The binder covered a mixed surface on a bacterial polymerase beta nucleotidyltransferase domain-containing protein: a patch of methionines and aromatic rings, bordered by several lysines and a cluster of aspartates. The binder itself was an 84-residue miniprotein that met this surface mainly through its first helix. All structures and binding outcomes here were predicted by computation, not measured.

Target sequence: MDMECLKKEILKRLDPLEPEAIIIFGSHAWGNPGNDSDLDIYVVTNDDFIPQNYKEKKEITLKVSRAIRDLQRHIPIDIMTHTKKMHQKFVEMNTLFSQSIMQKGIRLK

Starting binder: MKRKFKVTIESHGGISEIAPFPDNVEALELKTNFDELTDEQRAEPLILLEEHFYLVAKEGFKNAEGVVRNDKGKVVMEISVEEV

Modelled complex:
């Protein structure tokens, strides 16, 4: 499956969740992907709260990962998720990591 | 086969440590005083933890360390991740 087809399949599955953003990051965006490199995607959900603990944070990630689980059976995809409020804080923190995602990431949405 | 990570979180003089977990992180239990943090302060530990795991797991860093600061800029929490 080529990258343009993969992008379309990801968008098709995630669009019903109405995400605020979908961004490819890591080696496929700014690095040198190897043959076995995972595709890293960053998804900002339309949720408007900050998780109180890691369990709640994980449940947000599971909602997203379930939507693409059939792709993950054949394609190594790693998902990082934030709610809208977490994303706002993430950008405000302005770490090298957040800068890389926001400046060098490949936006699907 | 299983990758193990040591997570250390220190807040208000307490140290929280999470047992090693499998490469696919499904359960991460943070022993911290999250109830004593504001909503904004609770976001930072979760964000830093994810970033630190990414740096160690994907970018080849030996470890990653960070701090959480309150509204006055004072360090109230220290976080580290190290693959063991």
């Amino acid at each position: 499956m080529d990258m343009e087809c993969l992008k379309k399949e990801i968008l098709k599955r995630l669009d019903p969740l109405e995400p605020e953003a979908i961004i490819i990051f890591g080696s496929h965006a700014w690095g040198n992907p190897g043959n076995d490199s995972d595709l890293d995607i960053y998804v900002v959900t339309n949720d408007d709260f900050i998780p109180q603990n890691y369990k709640e944070k994980k449940e947000i990630t599971l909602k997203v990962s379930r939507a693409i689980r059939d792709l993950q059976r054949h394609i190594p995809i790693d998902i990082m998720t934030h709610t809208k409020k977490m994303h706002q804080k993430f950008v405000e923190m302005n770490t090298l990591f957040s800068q890389s995602i926001m400046q060098k990431g490949i936006r699907l949405k | 086969m299983k990758r193990k990570f040591k997570v250390t979180i220190e807040s208000h003089g307490g140290i929280s440590e999470i047992a090693p977990f499998p490469d696919n992180v499904e359960a991460l239990e943070l022993k911290t005083n999250f109830d004593e943090l504001t909503d904004e302060q609770r976001a930072e530990p979760l964000i830093l933890l994810e970033e630190h795991f990414y740096l160690v797991a994907k970018e080849g860093f030996k470890n990653a360390e960070g701090v959480v600061r309150n509204d006055k800029g004072k360090v109230v929490m220290e976080i580290s991740v190290e693959e063991v």

In the starting model, binder L46, I47 and L48 made the central nonpolar contacts, with I47 lying among target H82, M86, K89, F90 and M93. Further along the helix, binder E50, E51, Y54 and K58 supplied polar, aromatic and charged contacts. Each candidate carried a substitution in the binder and was compared with the incumbent, the best design up to that point.

## Candidate 1: K74->E

Binder K74 sat in a loop and had no lasting contact with the target. When K74->E was introduced into the starting design, predicted binding held steady. The glutamate found no partner either. A salt bridge between binder E44 and target K89 disappeared, apparently at little cost, and the starting design remained the incumbent.

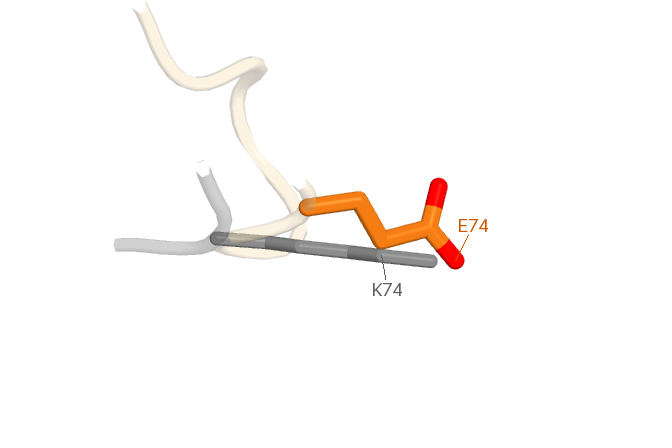
K74->E, with the old side chain in gray and the new one in orange; target residues, blue in these close-ups, are too distant to appear here. Only one of the repeated predictions is pictured each time, with dashes for its possible hydrogen bonds; the text follows the consensus of the predictions, so the two can differ.

## Candidate 2: V25->I

V25->I added one carbon to a loop residue that did not steadily touch the target. The computed verdict for binding was no real change. Isoleucine also stayed clear of the target, so the extra bulk presumably had nothing to bury itself against. Valine was retained.

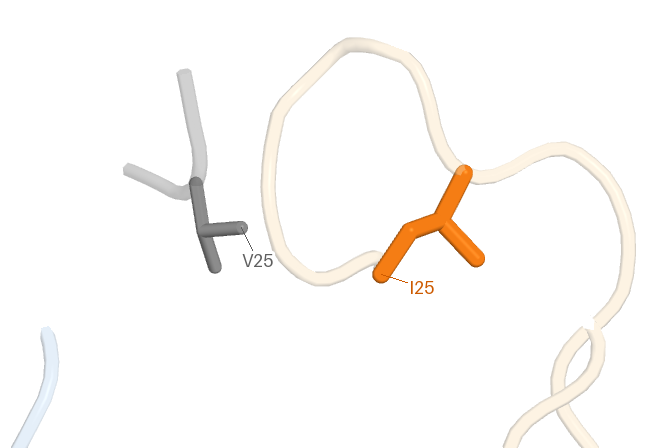
V25->I, with the old binder superimposed on the new pose and no target residue near enough to draw.

## Candidate 3: T32->S

T32->S removed a methyl group from another loop residue without a regular target partner. In the modelled complex, this was an affinity-neutral change. Serine kept the hydroxyl and made no persistent contact, which suggested that the methyl mattered little to the interface. It was not carried forward.

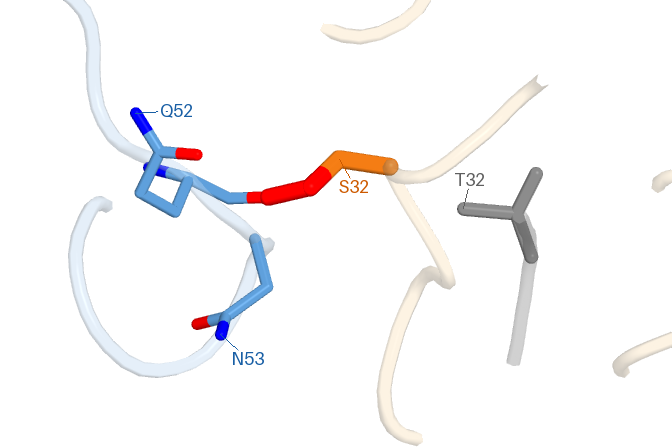
T32->S near target Q52 and N53, with the old binder overlaid on the new pose.

## Candidate 4: E50->I

Binder E50, on the interface helix, formed a salt bridge with target K57, hydrogen-bonded to target H82 and rested against target M80. Relative to the incumbent, E50->I was predicted to be detrimental to binding. The variant could not be placed reliably on the target, so its contacts were unknown. A branched hydrocarbon might suit the methionine, but it cannot replace either polar interaction, and that was the likely cost. Glutamate stayed.

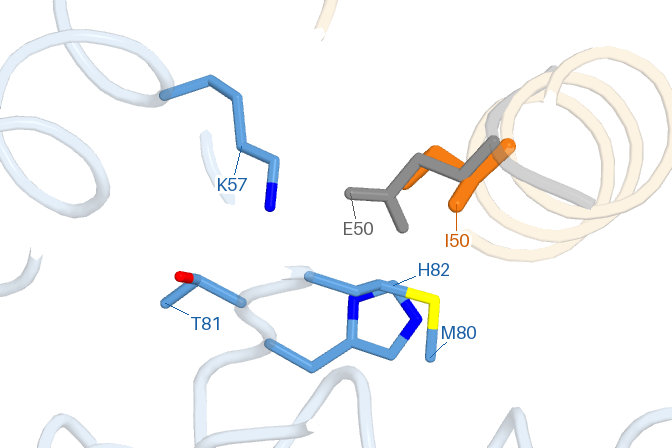
E50->I beside target K57, M80, T81 and H82.

## Candidate 5: Y54->V

The ring of binder Y54, also on the helix, lay against target F25 and F97. With Y54->V, predicted affinity went down, and the substitution was dropped. No dependable bound arrangement emerged. Valine is hydrophobic, but it was probably too short to reach both phenylalanines as the tyrosine had, and its branching near the backbone is also a poor fit for helices.

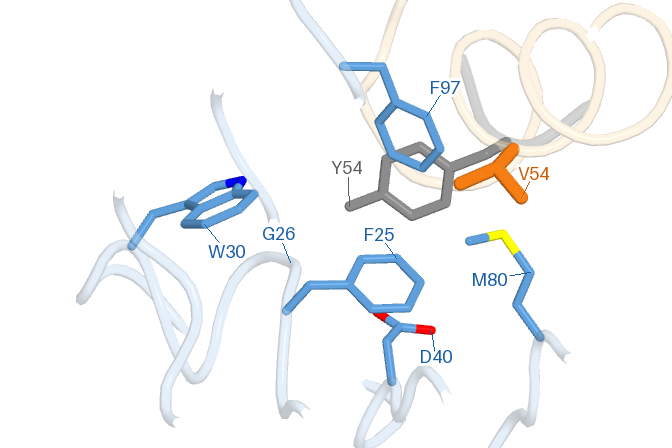
Y54->V with surrounding target residues including F25, D40, M80 and F97.

## Candidate 6: I47->M

Binder I47 was nestled among target H82, M86, K89, F90 and M93. When I47->M went into the incumbent, modelled binding declined. The resulting pose was too uncertain to read contacts from. Since both side chains are nonpolar and similar in size, shape was the plausible issue: compact isoleucine may have filled this hollow better than a longer, more flexible chain. Isoleucine was kept.

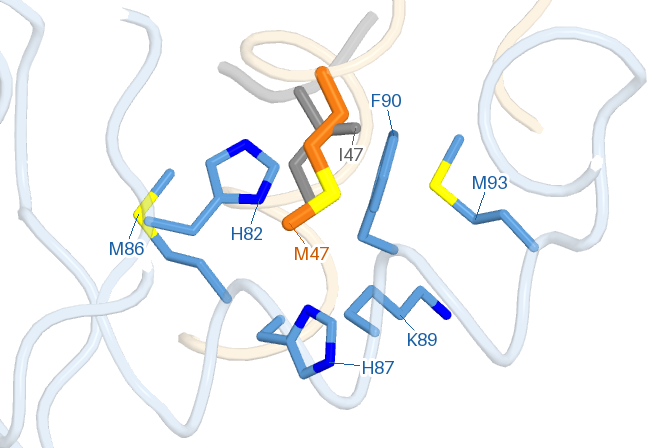
I47->M among target H82, M86, H87, K89, F90 and M93.

## Candidate 7: V25->F

V25->F put an aromatic ring at the loop position where valine had no stable hold on the target. The prediction for binding came back essentially unchanged. Even this much larger side chain made no steady contact, suggesting that added bulk here had no target surface to use. The incumbent stood.

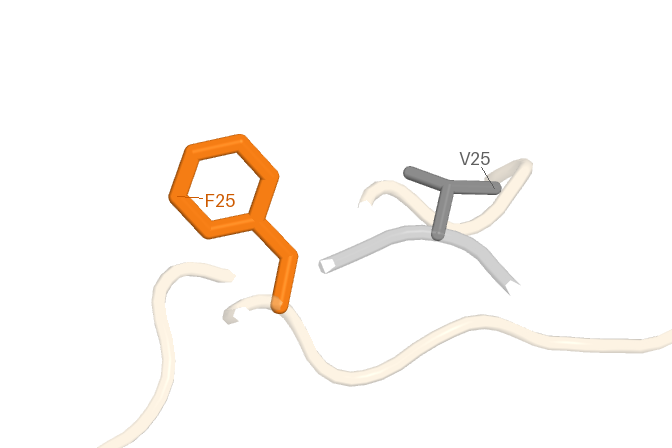
V25->F, with the old binder aligned to the new pose and no target residue within drawing range.

## Candidate 8: P20->E

Binder P20 lay in the second strand and did not engage the target. For the complex, P20->E was computed to be an affinity-enhancing change, and this candidate became the incumbent.

The glutamate made no steady target contact of its own. Elsewhere, binder Y54 gained a hydrogen bond to target D40, while binder E51 lost its packing against target T95 but kept its hydrogen bond there. Those shifts did not clearly explain the gain. Proline lacks a backbone NH and often distorts strands, so replacing it may have helped the fold that supports the helix.

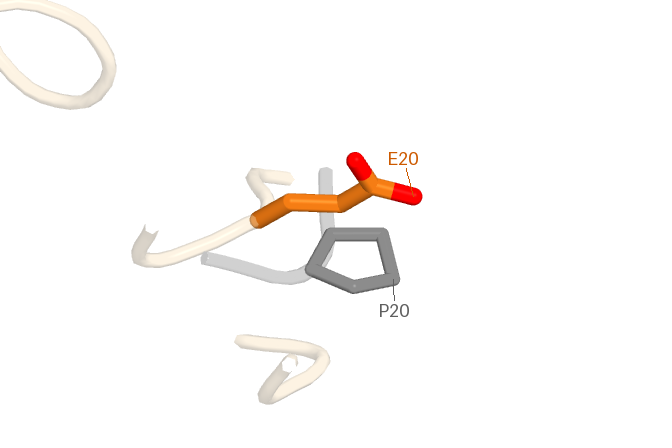
P20->E, with no target residue close enough to be shown.

## Candidate 9: K74->E

K74->E was tried again, now alongside E20, with the loop lysine still out of contact with the target. Against the new incumbent it was predicted to be neutral for binding. The glutamate again touched nothing consistently, so the charge here seemed unimportant in either background. Lysine remained.

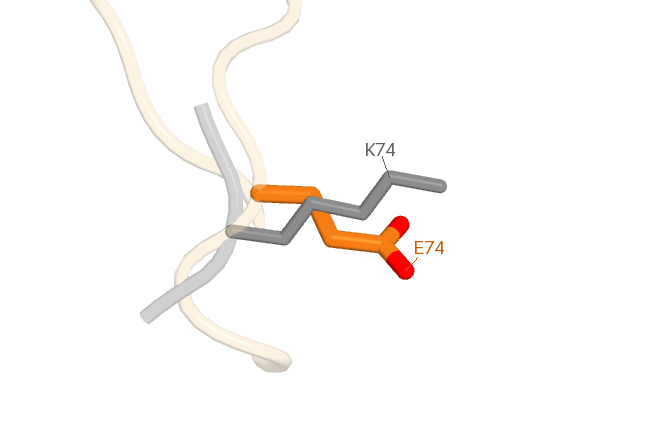
K74->E in the E20 background, with no target residue nearby to draw.

## Candidate 10: H52->N

Binder H52 belonged to the interface helix but had no steady partner on the target. Predicted affinity for H52->N was flat, and it was not adopted. Asparagine made no lasting contact either. Binder E51 regained its packing against target T95, while binder I47 lost touch with target H82 and binder Y54 lost its hydrogen bond to target D40. These shifts may have cancelled, or each may have been worth little.

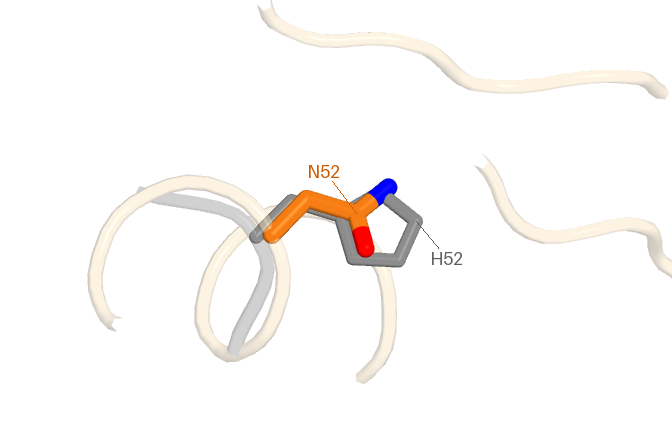
H52->N, with no target residue close enough to appear.

## Candidate 11: E29->I

In the incumbent, binder loop residue E29 leaned against target K55. When E29->I was introduced, expected binding stayed about level. The isoleucine lay against target Y54 instead, a reasonable partner for a nonpolar group, and binder E26 also met that ring.

Binder R42 traded a hydrogen bond to the backbone of target P51 for one to target Q52, binder L46 shifted from target P51 to M86, and binder Y54 lost its bond to target D40. Contacts seemed to have been exchanged without net benefit, and E29 was kept.

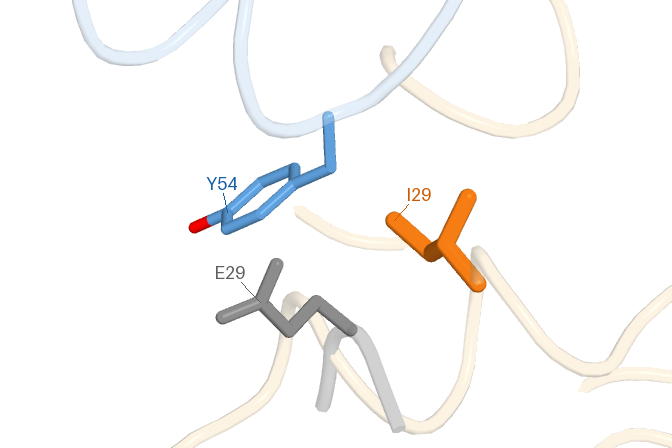
E29->I next to target Y54, with the old binder superimposed on the new pose.

## Candidate 12: K58->R

Binder K58 reached from the helix to form salt bridges with target D38 and D78 in the incumbent. For K58->R, the computed verdict was no appreciable change in binding. Arginine bridged to target D38, D40 and D78, and also lay against D38 and hydrogen-bonded to its backbone. The likely reading was that this acidic cluster mainly needed a positive charge, which lysine already supplied. Lysine stayed in place.

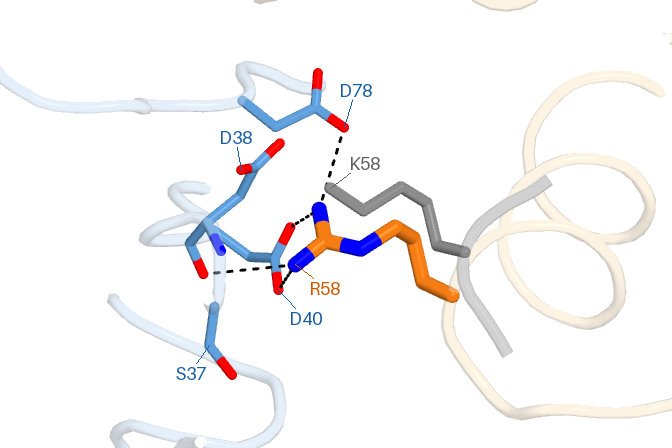
K58->R facing target S37, D38, D40 and D78.

## Candidate 13: E50->L

E50->L replaced the glutamate that paired with target K57, hydrogen-bonded to target H82 and touched target M80. In the modelled complex, it was a strongly affinity-reducing change and was discarded. No trustworthy pose was obtained. Leucine is comfortable in helices, so its failure alongside isoleucine pointed toward the missing polar interactions more than toward helix stability.

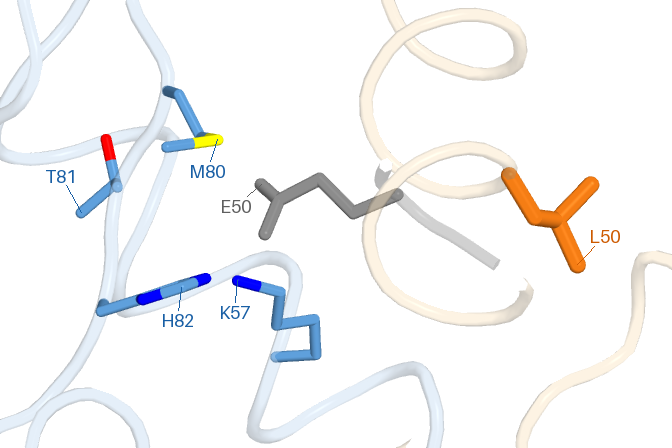
E50->L with target K57, M80, T81 and H82.

## Candidate 14: E50->D

E50->D kept the negative charge but shortened the side chain that met target K57, M80 and H82. Relative to the incumbent, it was predicted to be highly detrimental to binding. The bound geometry was again uncertain. Taken together, the substitutions here suggested that the site needed a carboxylate at glutamate's full reach, although aspartate's weaker preference for helices could also have contributed. E50 was retained.

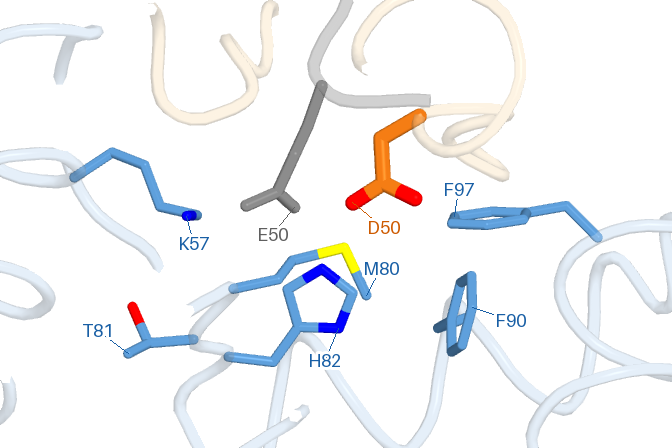
E50->D, with the variant laid onto the earlier design's pose near target residues including K57, M80 and H82.

## Candidate 15: E51->D

The neighboring binder E51 hydrogen-bonded to target T95 and lay against target F97. With E51->D, predicted affinity fell sharply, leaving the incumbent in place. The variant had no well-defined position on the target. Losing one methylene probably pulled the carboxylate out of range of the threonine and removed some of the nonpolar surface that had met the phenylalanine.

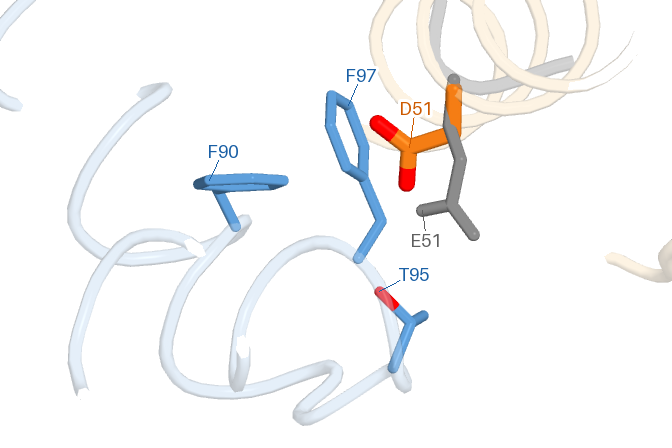
E51->D beside target F90, T95 and F97.

## Candidate 16: K58->E

K58->E reversed the charge of the binder lysine that paired with target D38 and D78. Once it was introduced, computed binding weakened, and it was not kept. No reliable contacts could be assigned, but repulsion from the aspartate cluster was the natural inference. That also fitted the tolerance for arginine at this position.

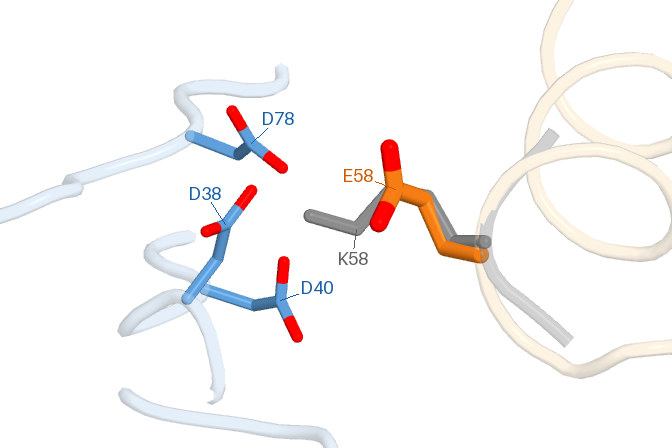
K58->E opposite target D38, D40 and D78.

## Candidate 17: P45->A

Binder P45 sat within the interface helix without a steady target contact. For P45->A, the predicted verdict was a large improvement in binding, and this candidate became the incumbent.

Alanine made no steady target contact either, and the new interactions appeared in a binder loop. Binder V25 gained a backbone hydrogen bond to target Y54, and binder E26 and L28 gained backbone hydrogen bonds to target K58. The bond from binder Y54 to target D40 was lost, another sign that it was dispensable. Proline cannot donate a helical hydrogen bond, whereas alanine strongly favors helices, so a more regular helix may have let the loop settle against the target.

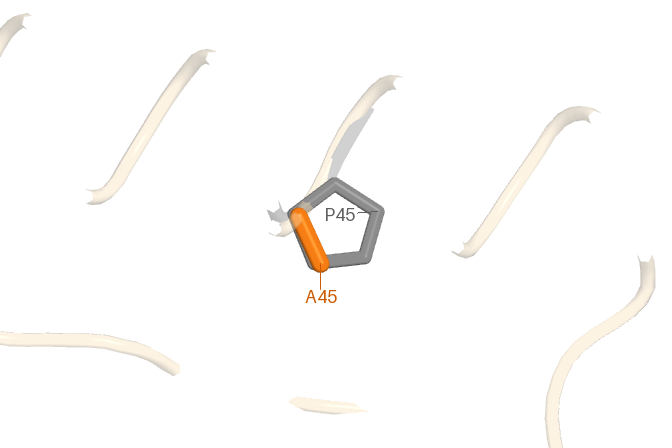
P45->A, with no target residue near enough to be drawn.

## The final design and what the predictions favored

The best design overall carried P20->E/P45->A. It was predicted to bind far better than the starting design, with a confidently modelled interface.

Final binder: MKRKFKVTIESHGGISEIAEFPDNVEALELKTNFDELTDEQRAEALILLEEHFYLVAKEGFKNAEGVVRNDKGKVVMEISVEEV

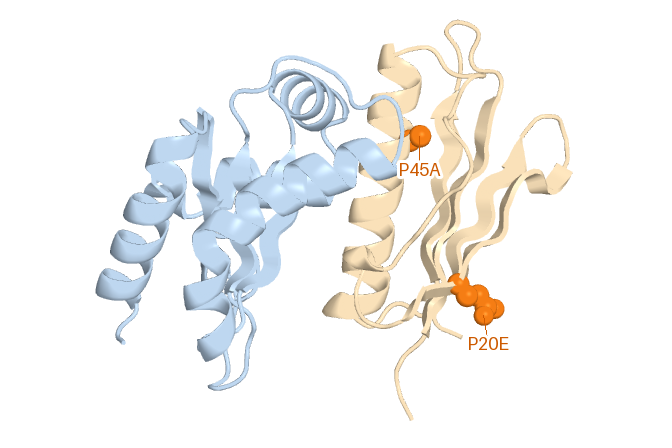
The whole final complex, with the target in pale blue, the binder in pale orange and the side chains from P20->E/P45->A as orange spheres.

Both predicted gains came from replacing prolines that had no steady target contact, one in a strand and one in the helix. The side-chain changes tried at binder positions 25, 29, 32, 52 and 74 made little difference, although in the final model the binder loop from 25 to 30 engaged target Y54 and K58, partly through backbone hydrogen bonds.

The helix carried most of the interface. There the predictions favored a compact, branched isoleucine at binder position 47, full-length glutamates at 50 and 51, an aromatic ring at 54 against target F25 and F97, and lysine or arginine at binder position 58 facing the aspartates. They argued against methionine at 47, nonpolar residues at 50, shortening either glutamate, a small side chain at 54, a negative charge at 58, and proline at 20 or 45.